Target, an OmpA family protein from Sphingomicrobium: MIATLMVGAALAAQNVTAANEPVRCADDRIVETPERCLEPDPAPGPYMVFFRWGGSVIDRDGAAILDQVVAVLNSQEVPYRLVLRGFSDRSGPAGVNKRIAQERATLVRAQLAARGVPSGSIILEKAGGEEDPLVETADGVREAQNRRVEILFDRID

Starting binder, a nanobody: QVQLQESGGGLVQAGGSLRLSCTTSGLTELIKLISWFRQAPGEEREFVGAIRLRDGIKDYADSVKGRFTISRDNAKNTFYLQMNSLKTEDTAVYYCAALSEVPDDGGSFGLYWGQGTQVTVSS

The two are predicted to dock like this:
Amino acid sequence: MIATLMVGAALAAQNVTAANEPVRCADDRIVETPERCLEPDPAPGPYMVFFRWGGSVIDRDGAAILDQVVAVLNSQEVPYRLVLRGFSDRSGPAGVNKRIAQERATLVRAQLAARGVPSGSIILEKAGGEEDPLVETADGVREAQNRRVEILFDRID
Amino acid sequence: QVQLQESGGGLVQAGGSLRLSCTTSGLTELIKLISWFRQAPGEEREFVGAIRLRDGIKDYADSVKGRFTISRDNAKNTFYLQMNSLKTEDTAVYYCAALSEVPDDGGSFGLYWGQGTQVTVSS
Repeated sequence: MIATLMVGAALAAQNVTAANEPVRCADDRIVETPERCLEPDPAPGPYMVFFRWGGSVIDRDGAAILDQVVAVLNSQEVPYRLVLRGFSDRSGPAGVNKRIAQERATLVRAQLAARGVPSGSIILEKAGGEEDPLVETADGVREAQNRRVEILFDRID
Repeated sequence: QVQLQESGGGLVQAGGSLRLSCTTSGLTELIKLISWFRQAPGEEREFVGAIRLRDGIKDYADSVKGRFTISRDNAKNTFYLQMNSLKTEDTAVYYCAALSEVPDDGGSFGLYWGQGTQVTVSS
């Protein structure tokens, strides 16, 4: 079989060779090959909730993200649990940053519980504190994008 | 704002029972969820259970499910953690926490903690 549909724009069009006509799966997904119908859908997310410097308060923007997370969770045909990872920037002592990261993740957990997510569907991972920055900075630097809780969908199988 | 105080901790033999109280005060109408946590020495704080105030739906960690029960009194400012069939592994400082709106900052939420009460389960 010779590649036809993807020759000039294979990666951009995601239409593969002539041997790889798009296929409709039984679950209505459109995939590149029949073998892809056996693969699970990609997990949703990740989602992120951001925090003010030194703070552990979820504002209206964060609440809207959590509303979206819950709506997405409830729309899935397969079960997921949520994995929470708390983070800080590098602007304070590392021990304080670990405590703040843990408190942020605990607050997000409480907000999800208030929205009806069962505790068995929520996992708190070890808080990363300042060690896994989204944006690399020097020590002592404030960075809003590092002050966050990450929310990952983990498939229950 | 919201203040919380735990009480009812103490020493109890394994297999026994104990009831903790969490008394809330201040802007209690802003509270959305009451949670119980515990922390053993050298360990991280562990979720125990929660009650959603809107509808009274309760949820528990697997390690305590079937043994612990959260309830709310008729006055609605006190929450209880009934702990039955206690094990030595249940020894910890127990905390209650409130998820509450931030006053004058509509749509924002914070988490408020009590000071904790010690529970010791002896063999």

The site is a helical face of the target, from Gln102 to Arg115, together with stretches at Ser56–Arg60 and Gly116–Ser119. Numbering is sequential along each chain rather than by an antibody scheme. All structures and effects on binding here are computed, not measured. Each design mutates the reference, the best binder so far.

## Design 1

Binder Leu99 packs against target Ala110 and Gln111. Binder Phe109, also in CDR3, contacts Gln111 and hydrogen-bonds backbone to backbone with target Ile58. If built, would L99P+F109L outbind the reference?

Prediction: Probably not; it falls far short. No reliable pose emerges. Proline may distort the base of CDR3, though the mutations are not tested separately.

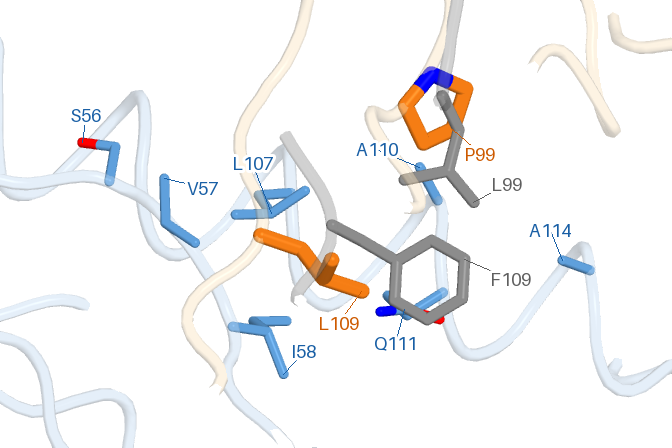
L99P+F109L, overlaid on the reference pose near target Ile58, Ala110 and Gln111, with old side chains gray, new ones orange and target residues blue. Here and below, any dashes link polar atoms that lie close in one sampled model; the text follows the consensus of the predictions, so the two can differ.

## Design 2

In CDR3, Gly107 grazes target Ile58–Arg60 and Ala63, while Leu111 rests on target Thr106 and Leu107. What does G107T+L111Y do to binding?

Prediction: It weakens it greatly. The complex cannot be modelled confidently. Branched threonine might strain the loop, or tyrosine's hydroxyl might suit the largely nonpolar patch poorly.

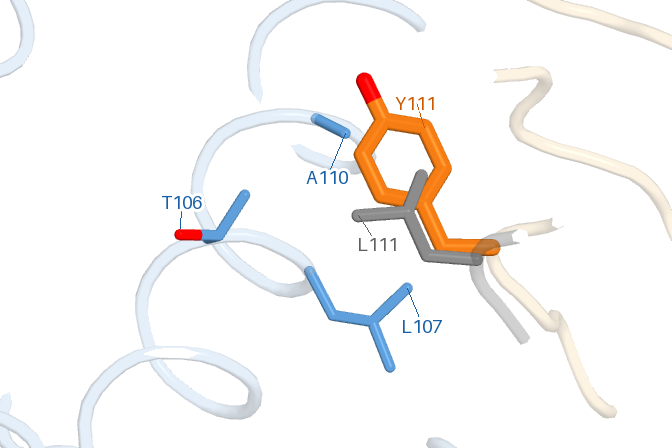
L111Y beside target Thr106, Leu107 and Ala110.

## Design 3

CDR2 Arg54 has no lasting target contact, and binder Leu111 lies against target Thr106 and Leu107. Does the nanobody bind better with R54G+L111F?

Prediction: No, about the same. Phe111 keeps both contacts and reaches target Ala110, which binder Leu33 loses. The patch seems to accept a nonpolar ring without rewarding it.

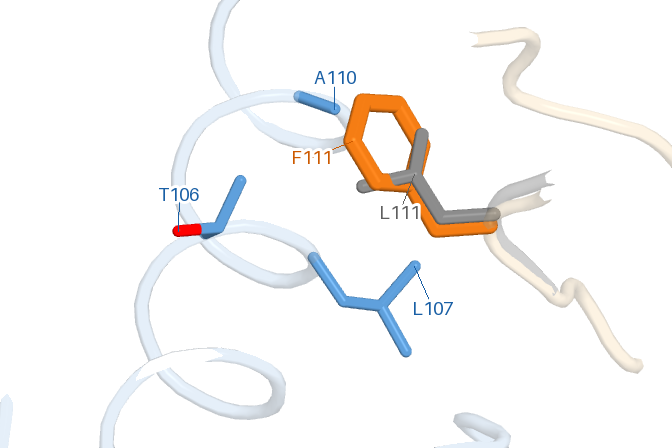
L111F beside target Thr106, Leu107 and Ala110.

## Design 4

Binder Gly107 only brushes the stretch around target Arg60. Would G107D count as affinity-maturing?

Prediction: Yes, affinity rises. Asp107 packs against Arg60, although binder Gly106 loses its backbone hydrogen bond to that residue. Placing a negative charge beside the arginine probably explains the gain. This becomes the reference.

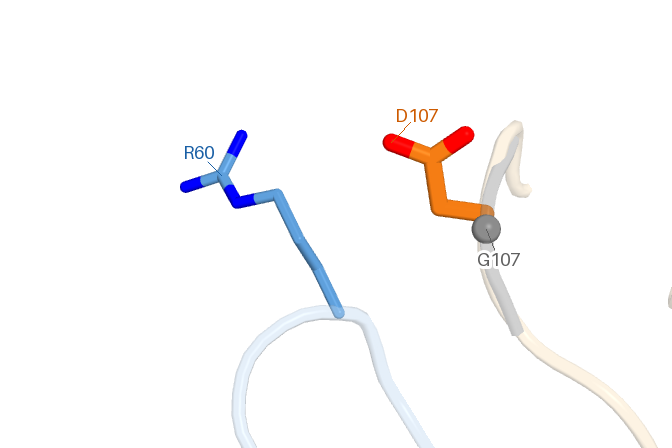
G107D beside target Arg60.

## Design 5

CDR1 Leu33 covers target Ala110, Ala113 and Ala114, and binder Phe109 meets target Ile58 and Gln111. True or false: L33N+F109Y strengthens binding.

Prediction: False; binding gets much weaker. Tyr109 keeps the old contacts, and binder Glu44 reaches target Gln102. Asn33 trades its packing for a hydrogen bond to the Ala110 backbone. Losing nonpolar cover over the alanines is a plausible cause, but tyrosine may contribute.

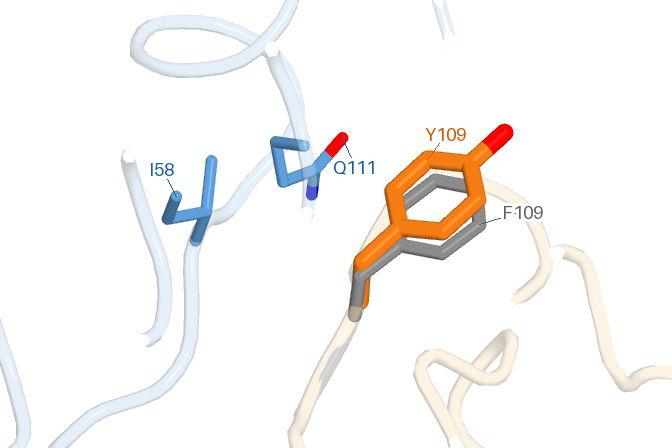
F109Y beside target Ile58 and Gln111.

## Design 6

Binder Phe109 touches target Gln111 and pairs its backbone with target Ile58. Would an F109V variant beat the reference?

Prediction: Probably not; they come out even. Valine preserves both interactions, suggesting that the ring is dispensable.

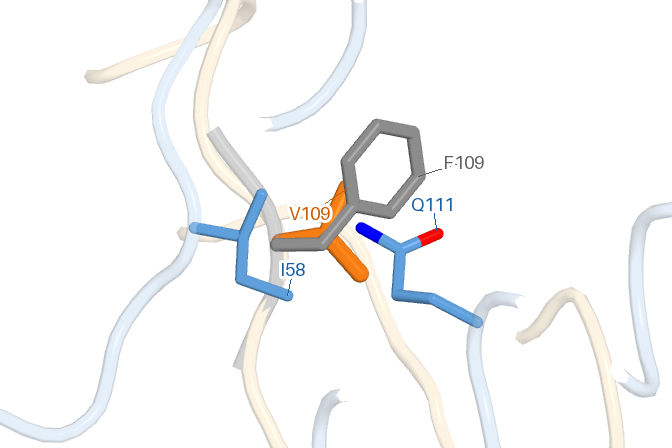
F109V beside target Ile58 and Gln111.

## Design 7

CDR3 Asp105, initially salt-bridged to target Arg52, has no stable contact in the reference, while binder Asp107 leans on target Arg60. How does D105P+D107G affect binding?

Prediction: It weakens it. Pro105 makes no lasting contact, and Gly107 merely skims Arg60. Undoing the earlier aspartate gain likely hurts, though proline could share the blame.

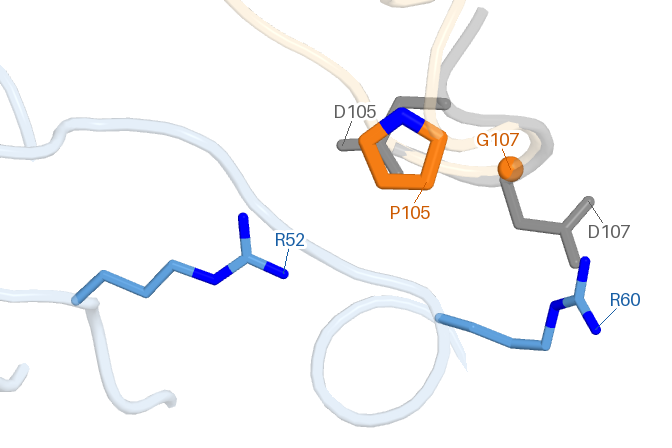
D105P+D107G near target Arg52 and Arg60.

## Design 8

CDR3 Ser108 lightly touches target Val57, Ile58 and Asp59. Is binding better with S108T?

Prediction: No, worse. Threonine packs against target Val57 and Asp59, but binder Val102 loses its hold on Val57. The extra methyl may crowd its neighbour away.

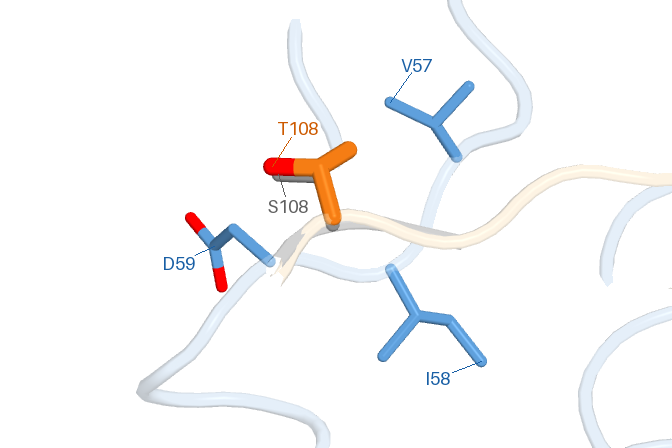
S108T beside target Val57, Ile58 and Asp59.

## Design 9

In CDR3, Val102 packs against target Val57, and Gly110 grazes target Ser56 and Leu107. Does V102L+G110R mature affinity?

Prediction: Yes, it does. Leu102 only brushes Val57, and Arg110 lightly touches Ser56, Val57 and Leu107. These contacts do not explain the gain, and neither mutation can be credited alone. Both carry forward.

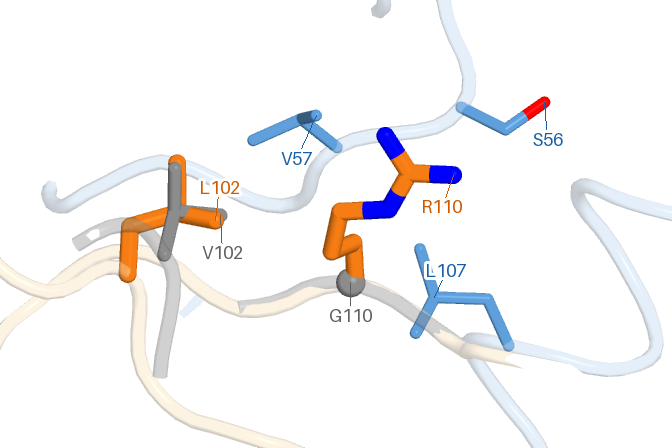
V102L+G110R near target Ser56, Val57 and Leu107.

## Design 10

Binder Glu29 (CDR1), Lys58 (CDR2), Glu101 and Gly106 (both CDR3) lack steady target contacts in the reference. True or false: E29S+K58T+E101P+G106P strengthens binding.

Prediction: True, binding improves. None of the new residues engages the target steadily. Binder Leu111 gains target Ala110, while binder Arg52 loses a hydrogen bond to the target Ala114 backbone and binder Phe109 leaves target Gln111. The prolines may stiffen CDR3 in a useful shape, but no single mutation is isolated. All four join the reference.

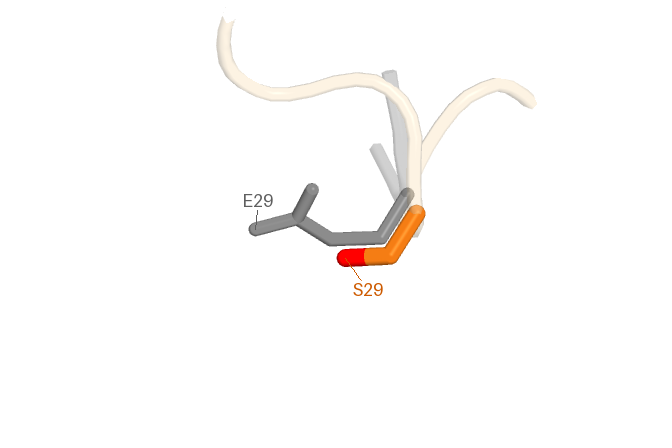
E29S, with no target residue close enough to draw.

## Design 11

The binder's Arg52, in CDR2, rests on target Ala114. If made, would R52K bind better than the reference?

Prediction: Probably not; the two are level. Lysine keeps that contact, although binder Leu33 slips off target Ala110. Another long, positive side chain apparently serves equally well.

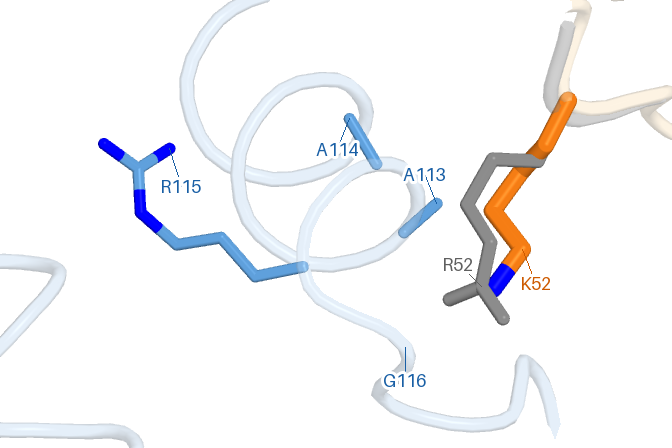
R52K near target Ala113, Ala114 and Arg115.

## Design 12

Binder Asp107 now forms a salt bridge with target Arg60, and binder Ser108 packs against target Asp59. What does D107I+S108R do to binding?

Prediction: It weakens it sharply. Ile107 still touches Arg60 but cannot pair with its charge. Arg108 contacts target Val57 and Asp59 yet sits close to target Arg52, and binder Glu44 loses target Gln102. The lost salt bridge and new repulsion may both matter.

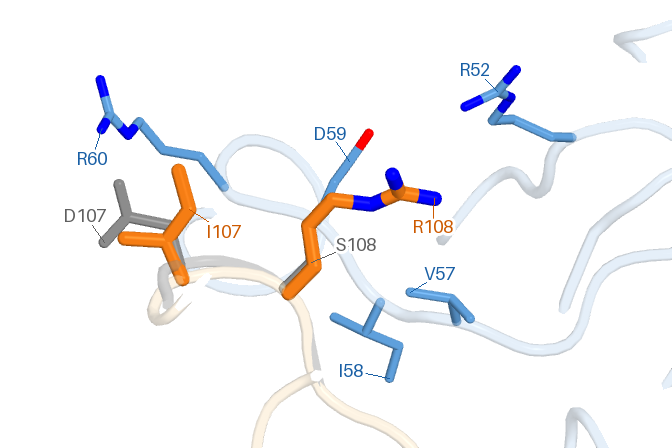
D107I+S108R near target Arg52, Val57, Asp59 and Arg60.

## Design 13

Binder Arg52 lies against target Ala114, near the helix end. Does the nanobody bind better with R52Y?

Prediction: No, worse. Tyrosine still contacts Ala114, and binder Phe109 regains target Gln111, so lost packing is no explanation. Since lysine is tolerated, flexibility or positive charge may be what counts.

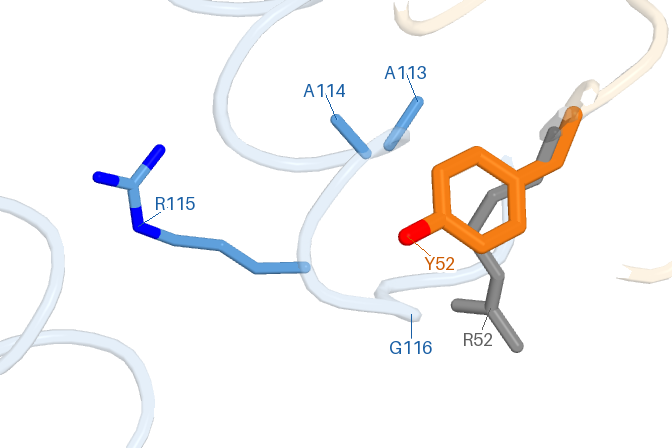
R52Y near target Ala113, Ala114 and Arg115.

## Design 14

Binder Arg110 skims target Ser56, Val57 and Leu107. Is R110V an affinity-maturing mutation?

Prediction: No, it erodes affinity. Val110 packs against Val57 and binder Phe109 recovers target Gln111, but binder Leu102 loses the Val57 contact it has in this reference. As with Thr108, a branched neighbour may displace residue 102.

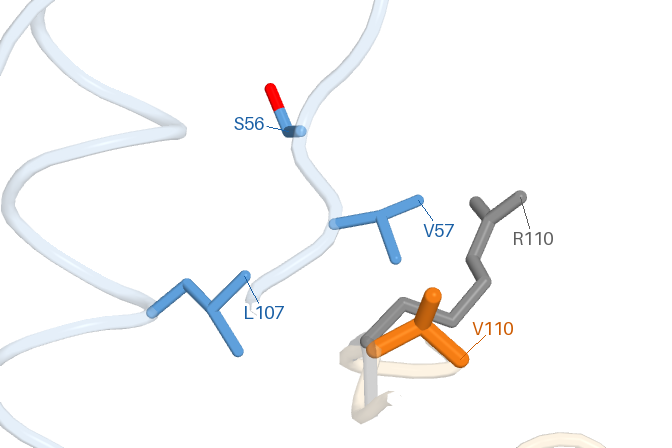
R110V near target Ser56, Val57 and Leu107.

## Design 15

CDR2 Leu53 has no steady target contact. Binder Asp107 pairs with target Arg60, Phe109 bonds to the target Ile58 backbone, and Arg110 grazes the area around target Val57. True or false: L53G+D107G+F109Y+R110Y strengthens binding.

Prediction: False; binding is far weaker. Gly53 stays out of contact, Tyr109 keeps the backbone bond and adds target Gln111, and Tyr110 packs against Val57. Gly107 forfeits the salt bridge, a likely cost, though the four effects cannot be separated.

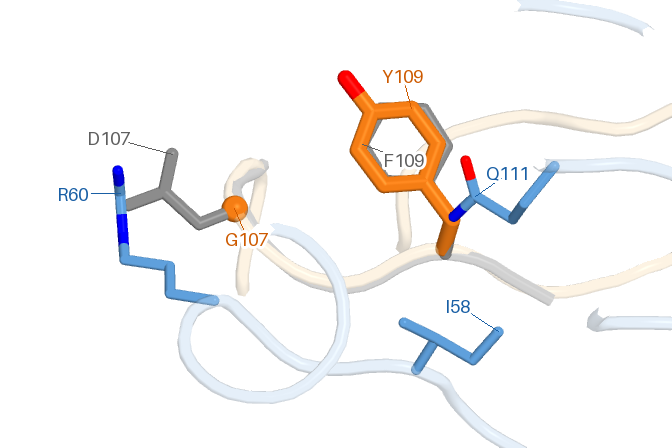
D107G+F109Y near target Ile58, Arg60 and Gln111.

## Design 16

The binder's Asp59, in CDR2, packs against target Pro118 and Ser119 and hydrogen-bonds to both the backbone and side chain of Ser119. Would a D59Y variant beat the reference?

Prediction: Probably not; it falls well short, with no dependable pose. A bulky ring presumably cannot reproduce the compact carboxylate's hydrogen bonds.

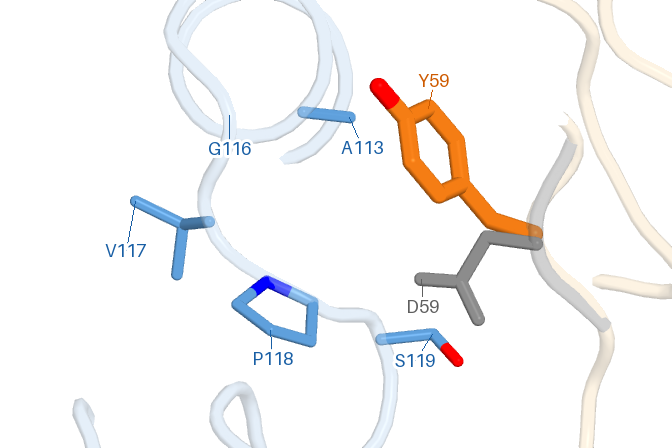
D59Y, overlaid on the reference pose near target Gly116, Val117, Pro118 and Ser119.

## What the target favors

Design 10 is the best overall, with a confidently modelled interface and much stronger predicted binding than the start. It carries E29S+K58T+E101P+V102L+G106P+G107D+G110R.

Final sequence: QVQLQESGGGLVQAGGSLRLSCTTSGLTSLIKLISWFRQAPGEEREFVGAIRLRDGITDYADSVKGRFTISRDNAKNTFYLQMNSLKTEDTAVYYCAALSPLPDDPDSFRLYWGQGTQVTVSS

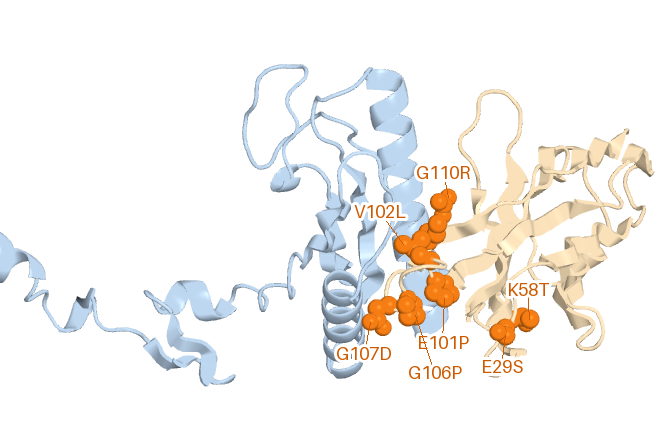
The final complex, with the target pale blue, the binder pale orange and side chains that differ from the start as orange spheres.

The predictions favor nonpolar cover over the target helix, supplied by binder Leu33, Leu99 and leucine or phenylalanine at 111. Framework Phe37, Phe47 and Trp113 also pack there, though none is varied. On either side, they favor binder Asp59 hydrogen-bonded to target Ser119 and binder Asp107 paired with target Arg60.

Binder position 109 supplies a backbone bond to target Ile58 and accepts phenylalanine or valine. The models also prefer arginine or lysine at binder 52, small serine at 108, and Arg110 alongside Leu102, with the two CDR3 prolines possibly holding the loop in shape.

They disfavor tyrosine at binder 52 or 59, branched residues at 108 or 110 that may crowd residue 102 off target Val57, and removing the charge at 107. Asn33, Pro99, Arg108, Tyr109 and Tyr111 are suspect, but appear only in combinations.